# Fitting a minibinder to a Moritella toxin resistance protein

The surface covered by the binder consists of helices and adjoining loops, where greasy and aromatic side chains lie among charged ones. It belongs to a toxin resistance protein from Moritella, and the sequence shown may be just one domain. The binder is a helical protein of 85 residues. All structures and binding outcomes here come from computation, and none has been measured.

Target: MDIRLGELSDVPAITDIFNFYIINTNARFEEQIFSYEDRLKWFQQFKPDSKHQIYVAVENALVLGFACSQLYRPASAFEDTVEVTVYLDELAKGKGVGSSLYNRLFTALKTQNVHRALSGIALPNDGSIALHKRFGFREIGIFNEYAKKHGHYISSVWLEKQI

Starting binder: SDEAREALAKMSPEELEKFLFAAIQGFLKTIKRFFRGKKKYKESDDDDDSEKSEKKKEKRVPVLMEAAVELIRLIVVVFELLKNQ

Predicted structure:
Amino acid sequence: MDIRLGELSDVPAITDIFNFYIINTNARFEEQIFSYEDRLKWFQQFKPDSKHQIYVAVENALVLGFACSQLYRPASAFEDTVEVTVYLDELAKGKGVGSSLYNRLFTALKTQNVHRALSGIALPNDGSIALHKRFGFREIGIFNEYAKKHGHYISSVWLEKQI
Amino acid sequence: SDEAREALAKMSPEELEKFLFAAIQGFLKTIKRFFRGKKKYKESDDDDDSEKSEKKKEKRVPVLMEAAVELIRLIVVVFELLKNQ
């Protein structure tokens, strides 16, 4: 298993991973799947040696998952804060892929003037919470039923890590 | 549209082929999930009735059609870019 920077040719696999979670879970709040065009536009935010990076895990030419850091909010007050996320192909769970992705991502971010990383996790998701705690995130709090998807309300726990 | 086409136009022929291959593999995976069935998406509790199973199938048909349309559009764009190399 190799961890590397995401490339434009990874966008279909990344999009398919997003869409699996959109269709089958509450981990994403979108009610409609992403197009490849949408995720190509989304991918343009990531640059090597910046605060906003994306890494993919690859095995046997298959993308097993990805992790990325994005701008938290567009105001200049938040320029040193990133929001991080990690998503795995369903068949890649339980293989340490999430830990490998986050290890590479946070190693890369240490030289980029990132002060804080934030992560919001839709509940329930004990696996993601455990992963984030292993990487030094602490729970800040829960937004109760703050998102709606297909007529149902969803809560998230938010976590913070100092970089 | 124009932004997505511009991103694709920056790709080498090799990168475009990898992109298209990955999209085809994603579509095949979507078909495989659609025909393997609904058990992966059910709760272990047996309270679900046949109406819920039918409603889940109804939601998946539009997703499959959207994936097919997306792939066809992508094939056209990639071939146009490779032709004009």
């Amino acid at each position: 298993m190799d961890i590397r920077l995401g490339e434009l040719s990874d966008v279909p696999a990344i999009t398919d991973i997003f869409n699996f979670y959109i269709i089958n879970t509450n981990a994403r709040f979108e009610e409609q799947i992403f197009s490849y065009e949408d995720r190509l536009k989304w991918f343009q935010q990531f640059k090597p040696d910046s605060k906003h990076q994306i890494y993919v895990a690859v095995e046997n030419a298959l993308v097993l998952g990805f992790a990325c850091s994005q701008l938290y909010r567009p105001a200049s007050a938040f320029e040193d804060t990133v929001e991080v996320t990690v998503y795995l192909d369903e068949l890649a769970k339980g293989k340490g892929v999430g830990s490998s992705l986050y290890n590479r991502l946070f190693t890369a971010l240490k030289t980029q003037n990132v002060h804080r990383a934030l992560s919001g996790i839709a509940l329930p998701n004990d696996g993601s919470i455990a992963l984030h705690k292993r990487f030094g995130f602490r729970e800040i709090g829960i937004f109760n039923e703050y998102a709606k998807k297909h007529g149902h309300y969803i809560s998230s726990v938010w976590l913070e890590k100092q970089i | 549209s124009d932004e997505a086409r511009e991103a694709l136009a920056k790709m080498s022929p090799e990168e475009l082929e990898k992109f298209l291959f990955a999209a085809i593999q994603g579509f095949l995976k979507t078909i495989k999930r659609f025909f393997r069935g609904k058990k992966k998406y059910k709760e272990s509790d047996d309270d679900d009735d046949s109406e819920k199973s039918e409603k889940k199938k109804e939601k998946r048909v539009p997703v499959l059609m959207e994936a097919a349309v997306e792939l066809i559009r992508l094939i056209v764009v990639v071939f146009e870019l490779l032709k004009n190399q």

Each round makes changes to the binder and compares the result with the baseline, the best design so far.

## Round 1: R33Y

What is your call on R33Y: keep, cut or indifferent? Indifferent; predicted binding is flat, and the baseline stands.

Arg33, in the binder's second helix, lies against target Phe20 and forms a salt bridge with target Glu90. Tyrosine retains the packing but has no charge for the bridge, which therefore seems dispensable here.

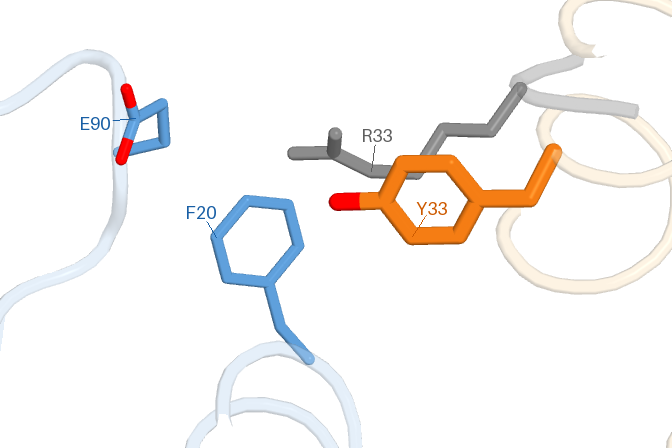
R33Y near target Phe20 and Glu90, with the old side chain gray, the new one orange and target residues blue. Dashes in these pictures mark polar contacts in a single prediction; the text goes by what most predictions agree on, which may be fewer bonds.

## Round 2: E70A

Should E70A go forward? It is optional, with modelled binding about the same, and it is not adopted.

Glu70, in the binder's third helix, rests on target Ser35 and Tyr36 and hydrogen-bonds to the latter's backbone. Alanine only grazes Ser35. However, the backbone of binder Ala23 gains a hydrogen bond to Tyr36, which may compensate.

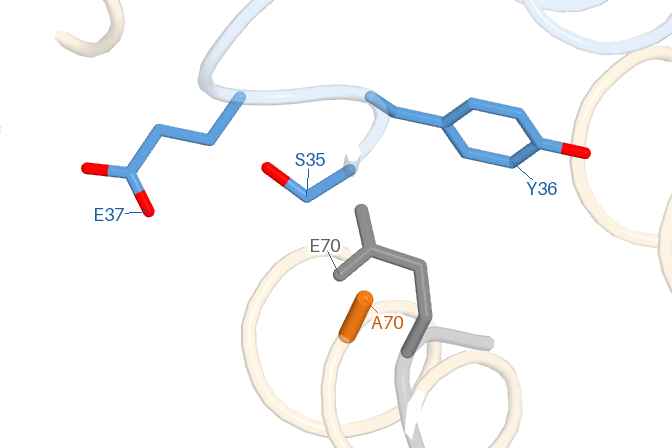
E70A beside target Ser35, Tyr36 and Glu37.

## Round 3: E70D

Is E70D expected to bind better or worse than the baseline? Neither; it comes out level, so Glu70 stays.

Aspartate keeps the charge but is one carbon shorter. It touches target Ser35 while losing both the packing and the hydrogen bond with target Tyr36. Binder Ala23 again supplies a possible substitute bond.

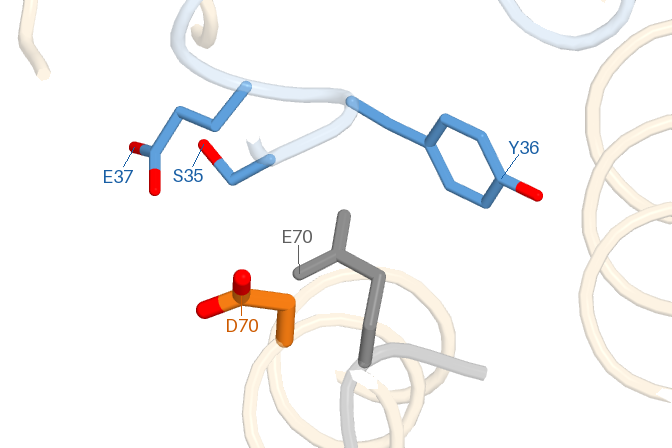
E70D with target Ser35, Tyr36 and Glu37.

## Round 4: A4K/R33L

Does the prediction for A4K/R33L favour binding or disfavour it? It disfavours binding, and both changes are dropped.

In the baseline, first-helix Ala4 sits against target Glu37 and Leu40, while binder Arg33 meets target Phe20 and Glu90. The variant has no reliable placement, so its contacts cannot be read. Lysine may be too long for alanine's spot, but the leucine could also be responsible.

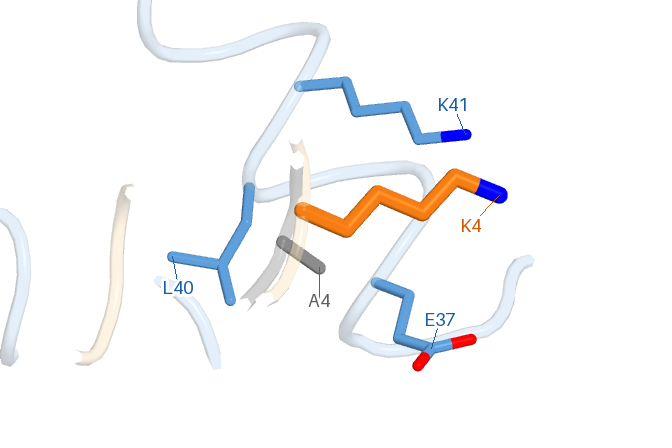
A4K laid onto the earlier design's pose, near target Glu37, Leu40 and Lys41.

## Round 5: A4G

Would you class A4G as raising, lowering or preserving predicted affinity? Raising it, and this becomes the baseline.

Without alanine's methyl group, binder position 4 only brushes target Glu37, Leu40 and Lys41. The binder repositions: its Met11 reaches target Leu40, and its Phe19 gains target Tyr36 while leaving Ser9. Binder Arg33 lets go of target Phe20 and Glu90. Glycine usually weakens a helix, but here the extra room may permit better hydrophobic packing.

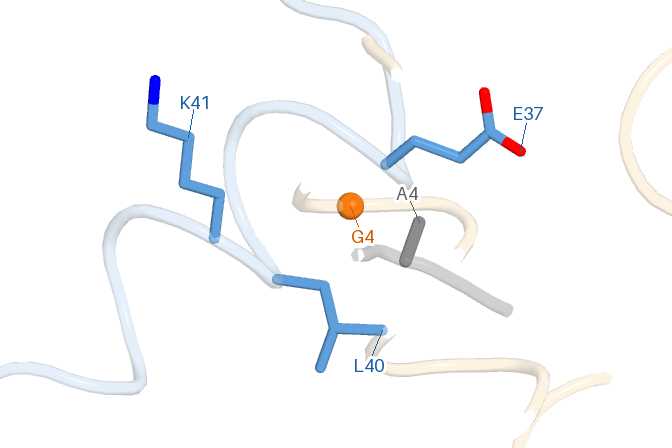
A4G next to target Glu37, Leu40 and Lys41.

## Round 6: E70A

Keep, cut or indifferent, for E70A on this baseline? Cut; predicted binding worsens.

Binder Glu70 now packs against target Ser35 and Tyr36, whereas alanine retains only Ser35. The pose moves, and binder Phe19 picks up target Leu8. Unlike in round 2, no new hydrogen bond appears from binder Ala23, which may explain why the same change now carries a cost.

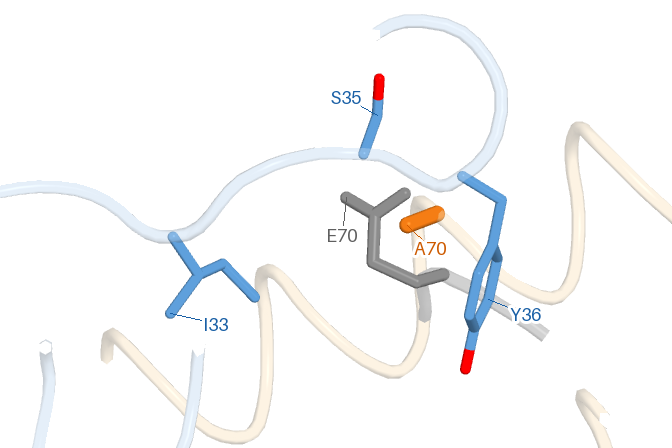
E70A among target Ile33, Ser35 and Tyr36.

## Round 7: R33P/D48W

Does R33P/D48W belong in the next design? No; modelled binding falls sharply.

Binder Arg33, now paired with target Asp89, loses that salt bridge on becoming proline. The binder shifts, and its Lys29 also parts from Asp89. Loop position 48 has no lasting target contact as either aspartate or tryptophan. Proline lacks the backbone hydrogen a helix needs, so distortion is a plausible cause, though the two changes are not tested separately.

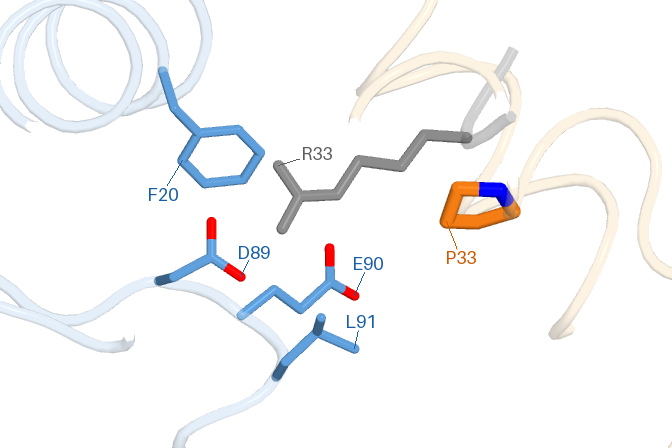
R33P near target Phe20, Asp89, Glu90 and Leu91.

## Round 8: E3Y

Would E3Y bind better or worse than the baseline in the model? Worse, so Glu3 remains.

This first-helix glutamate both packs against target Lys41 and forms a salt bridge with it. Tyrosine preserves only the packing, and the pose shifts. A neutral ring is probably a poorer partner for the lysine's positive charge.

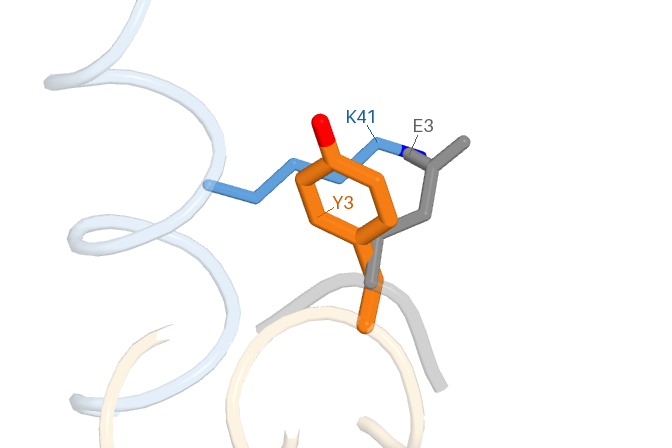
E3Y beside target Lys41.

## Round 9: V63L/A67T

Is V63L/A67T predicted to help binding or hinder it? It helps, and the pair enters the baseline.

Both changes lie in the third helix. Binder Val63 touches target Ile23, and the longer leucine reaches target Ile33 too. Binder Ala67 has no stable contact, while threonine also meets Ile33. As the pose adjusts, binder Arg60 gains Ile23 and binder Glu70 leaves target Tyr36. Better coverage of the greasy isoleucines is a likely benefit, but neither change can take sole credit.

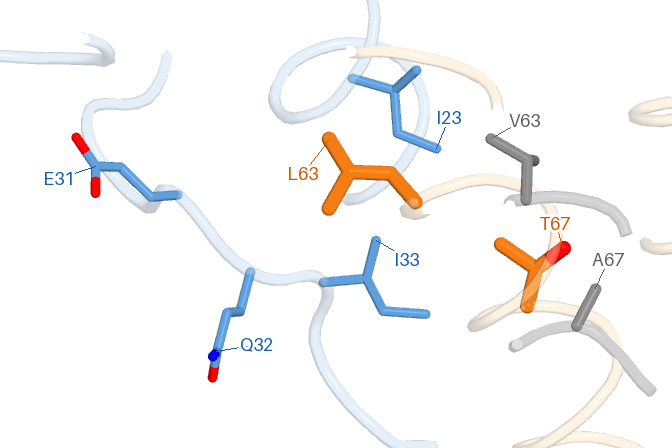
V63L/A67T with target Ile23, Glu31, Gln32 and Ile33, the old binder laid onto the new pose.

## Round 10: P62K

How would you categorise the expected effect of P62K on affinity: enhancing, reducing or neutral? Enhancing, and it is carried forward.

Third-helix Pro62 makes no steady contact, but lysine packs against target Ile23, as binder Lys59 now does. Binder Leu63 trades target Ile33 for Asn19 and Phe20, while binder Arg60 loses Ile23 and a hydrogen bond to target Asn24. Lysine's hydrocarbon stem suits an isoleucine neighbour, and removing proline may also steady the helix.

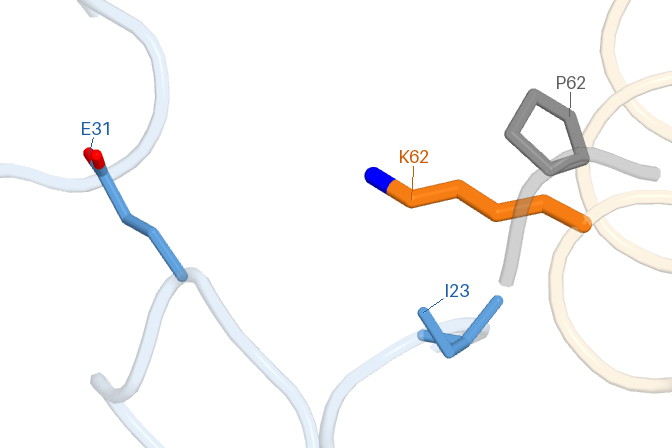
P62K near target Ile23 and Glu31, the old binder laid onto the new pose.

## Round 11: L8Y

What is the verdict on L8Y: keep, cut or indifferent? Indifferent; computed binding holds level, and leucine stays.

The binder's first-helix Leu8 lies on target Glu37 and Leu40. Tyrosine maintains both contacts and adds a hydrogen bond to the Glu37 backbone, but binder Glu3 loses its packing on target Lys41. The gain and loss may cancel.

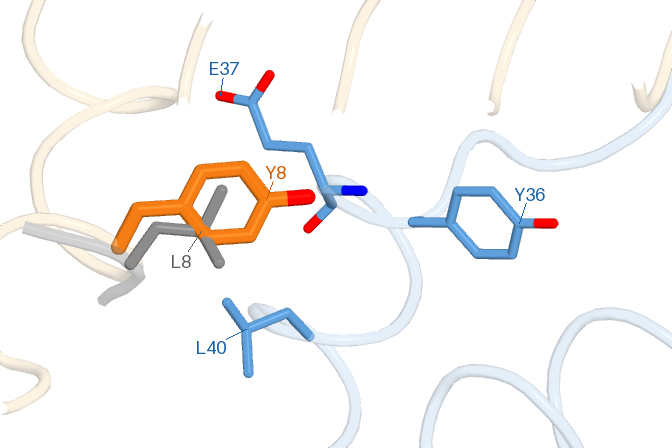
L8Y with target Tyr36, Glu37 and Leu40.

## Round 12: M11L/G26S/K29A

Should M11L/G26S/K29A go forward? Yes; it boosts predicted binding and becomes the baseline.

At binder loop position 11, leucine preserves methionine's contacts with target Leu8 and Leu40. In the second helix, Gly26 scarcely reaches target Asp16, whereas serine hydrogen-bonds to it and packs on target Pro12. Binder Ala29 gives up lysine's salt bridge to target Asp89 and has no lasting contact.

Elsewhere, binder Ala7 gains target Lys41, and binder Glu15 and Phe19 gain target Leu8. Serine's hydroxyl is an appealing explanation, but its contribution is not isolated.

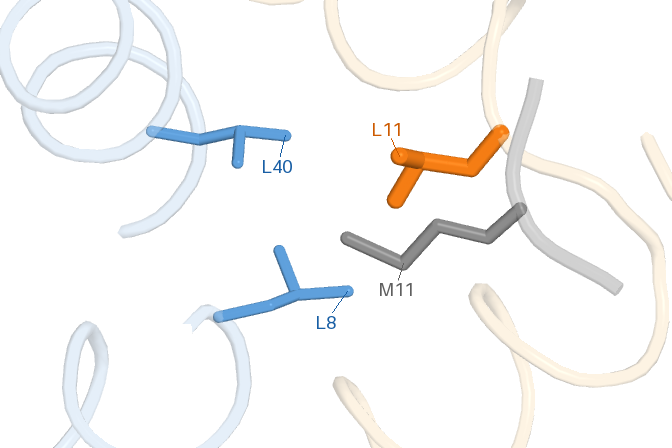
M11L against target Leu8 and Leu40.

## Round 13: K18E/F19Y/E66A

Is K18E/F19Y/E66A predicted to bind better or worse than the baseline? Neither, and none of these changes is retained.

In the binder's second helix, position 18 touches target Ser9 with either charge. Binder Tyr19 keeps phenylalanine's contacts with target Leu8, Val11, Pro12, Tyr36 and Leu40, adding a hydrogen bond to the Tyr36 backbone. Third-helix position 66 meets target Ile33 as either glutamate or alanine, while binder Glu3 loses target Lys41. The largely preserved packing may explain the level result.

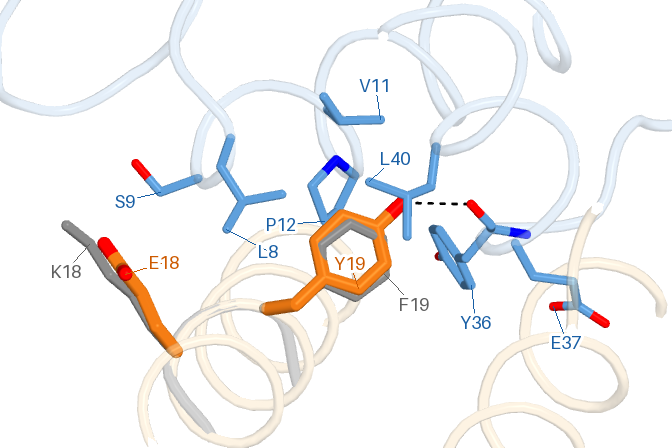
F19Y/K18E with target Leu8, Ser9, Val11, Pro12, Tyr36, Glu37 and Leu40.

## Round 14: K59Q

Does K59Q favour or disfavour modelled binding? Neither, it seems, and the baseline holds.

Third-helix Lys59 lies against target Ile23 and Asn24. Glutamine does the same and adds a hydrogen bond to the Ile23 backbone. That bond may gain little because it replaces bonds to water.

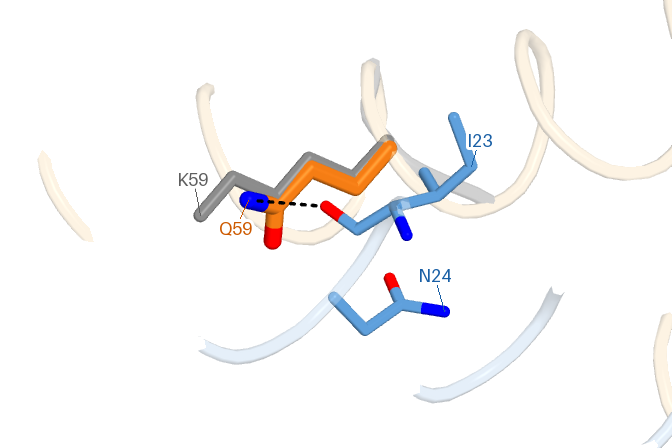
K59Q beside target Ile23 and Asn24.

## Round 15: K59E/E66L

Is K59E/E66L best described as enhancing, reducing or neutral for predicted affinity? Neutral, so it is left out.

Glutamate at binder position 59 keeps target Asn24 but loses Ile23. Leucine at binder position 66 packs on target Ile33, just as glutamate does. Neither site appears to demand a particular charge, although opposing effects could be hidden.

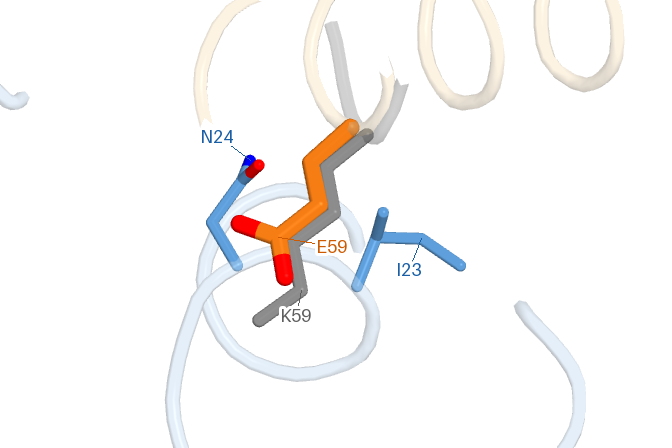
K59E near target Ile23 and Asn24.

## What the target wants from a binder

The best design comes from round 12 and carries A4G/M11L/G26S/K29A/P62K/V63L/A67T. Its interface is confidently modelled, and its predicted binding is far better than the starting design's.

Final binder: SDEGREALAKLSPEELEKFLFAAIQSFLATIKRFFRGKKKYKESDDDDDSEKSEKKKEKRVKLLMETAVELIRLIVVVFELLKNQ

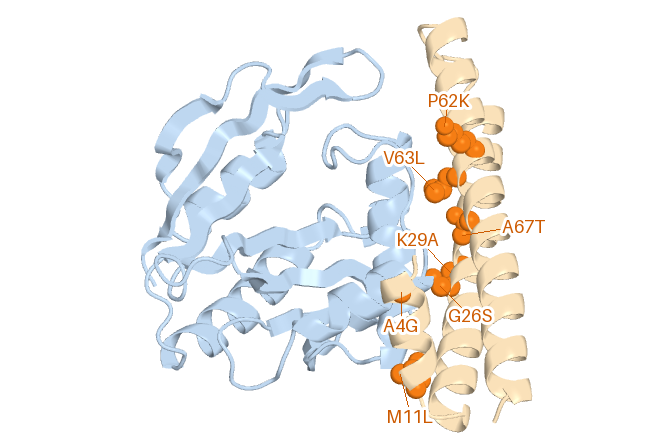
The final complex, with the target pale blue, the binder pale orange and side chains that differ from the start as orange spheres.

The predictions favour hydrophobic coverage of two patches. On the first, an aromatic ring at binder position 19 spans target Leu8, Val11, Pro12, Tyr36 and Leu40, supported by binder leucines 8, 11 and 74 and alanines 22 and 23. On the second, binder Leu63 covers target Asn19, Phe20 and Ile23, with binder Lys62 also on Ile23.

Around these patches, the favoured binder has glycine at 4, glutamate at 3 facing target Lys41, serine at 26 bonding to target Asp16, and arginine at 33 pairing with target Asp89. Binder Glu70 is worth retaining, although its value depends on context. Binder positions 18, 59 and 66 appear tolerant.

The predictions argue against tyrosine at binder position 3, against proline at 62, and against the A4K/R33L and R33P/D48W pairs. They also suggest that an added hydrogen bond is not, by itself, a reason to expect tighter binding.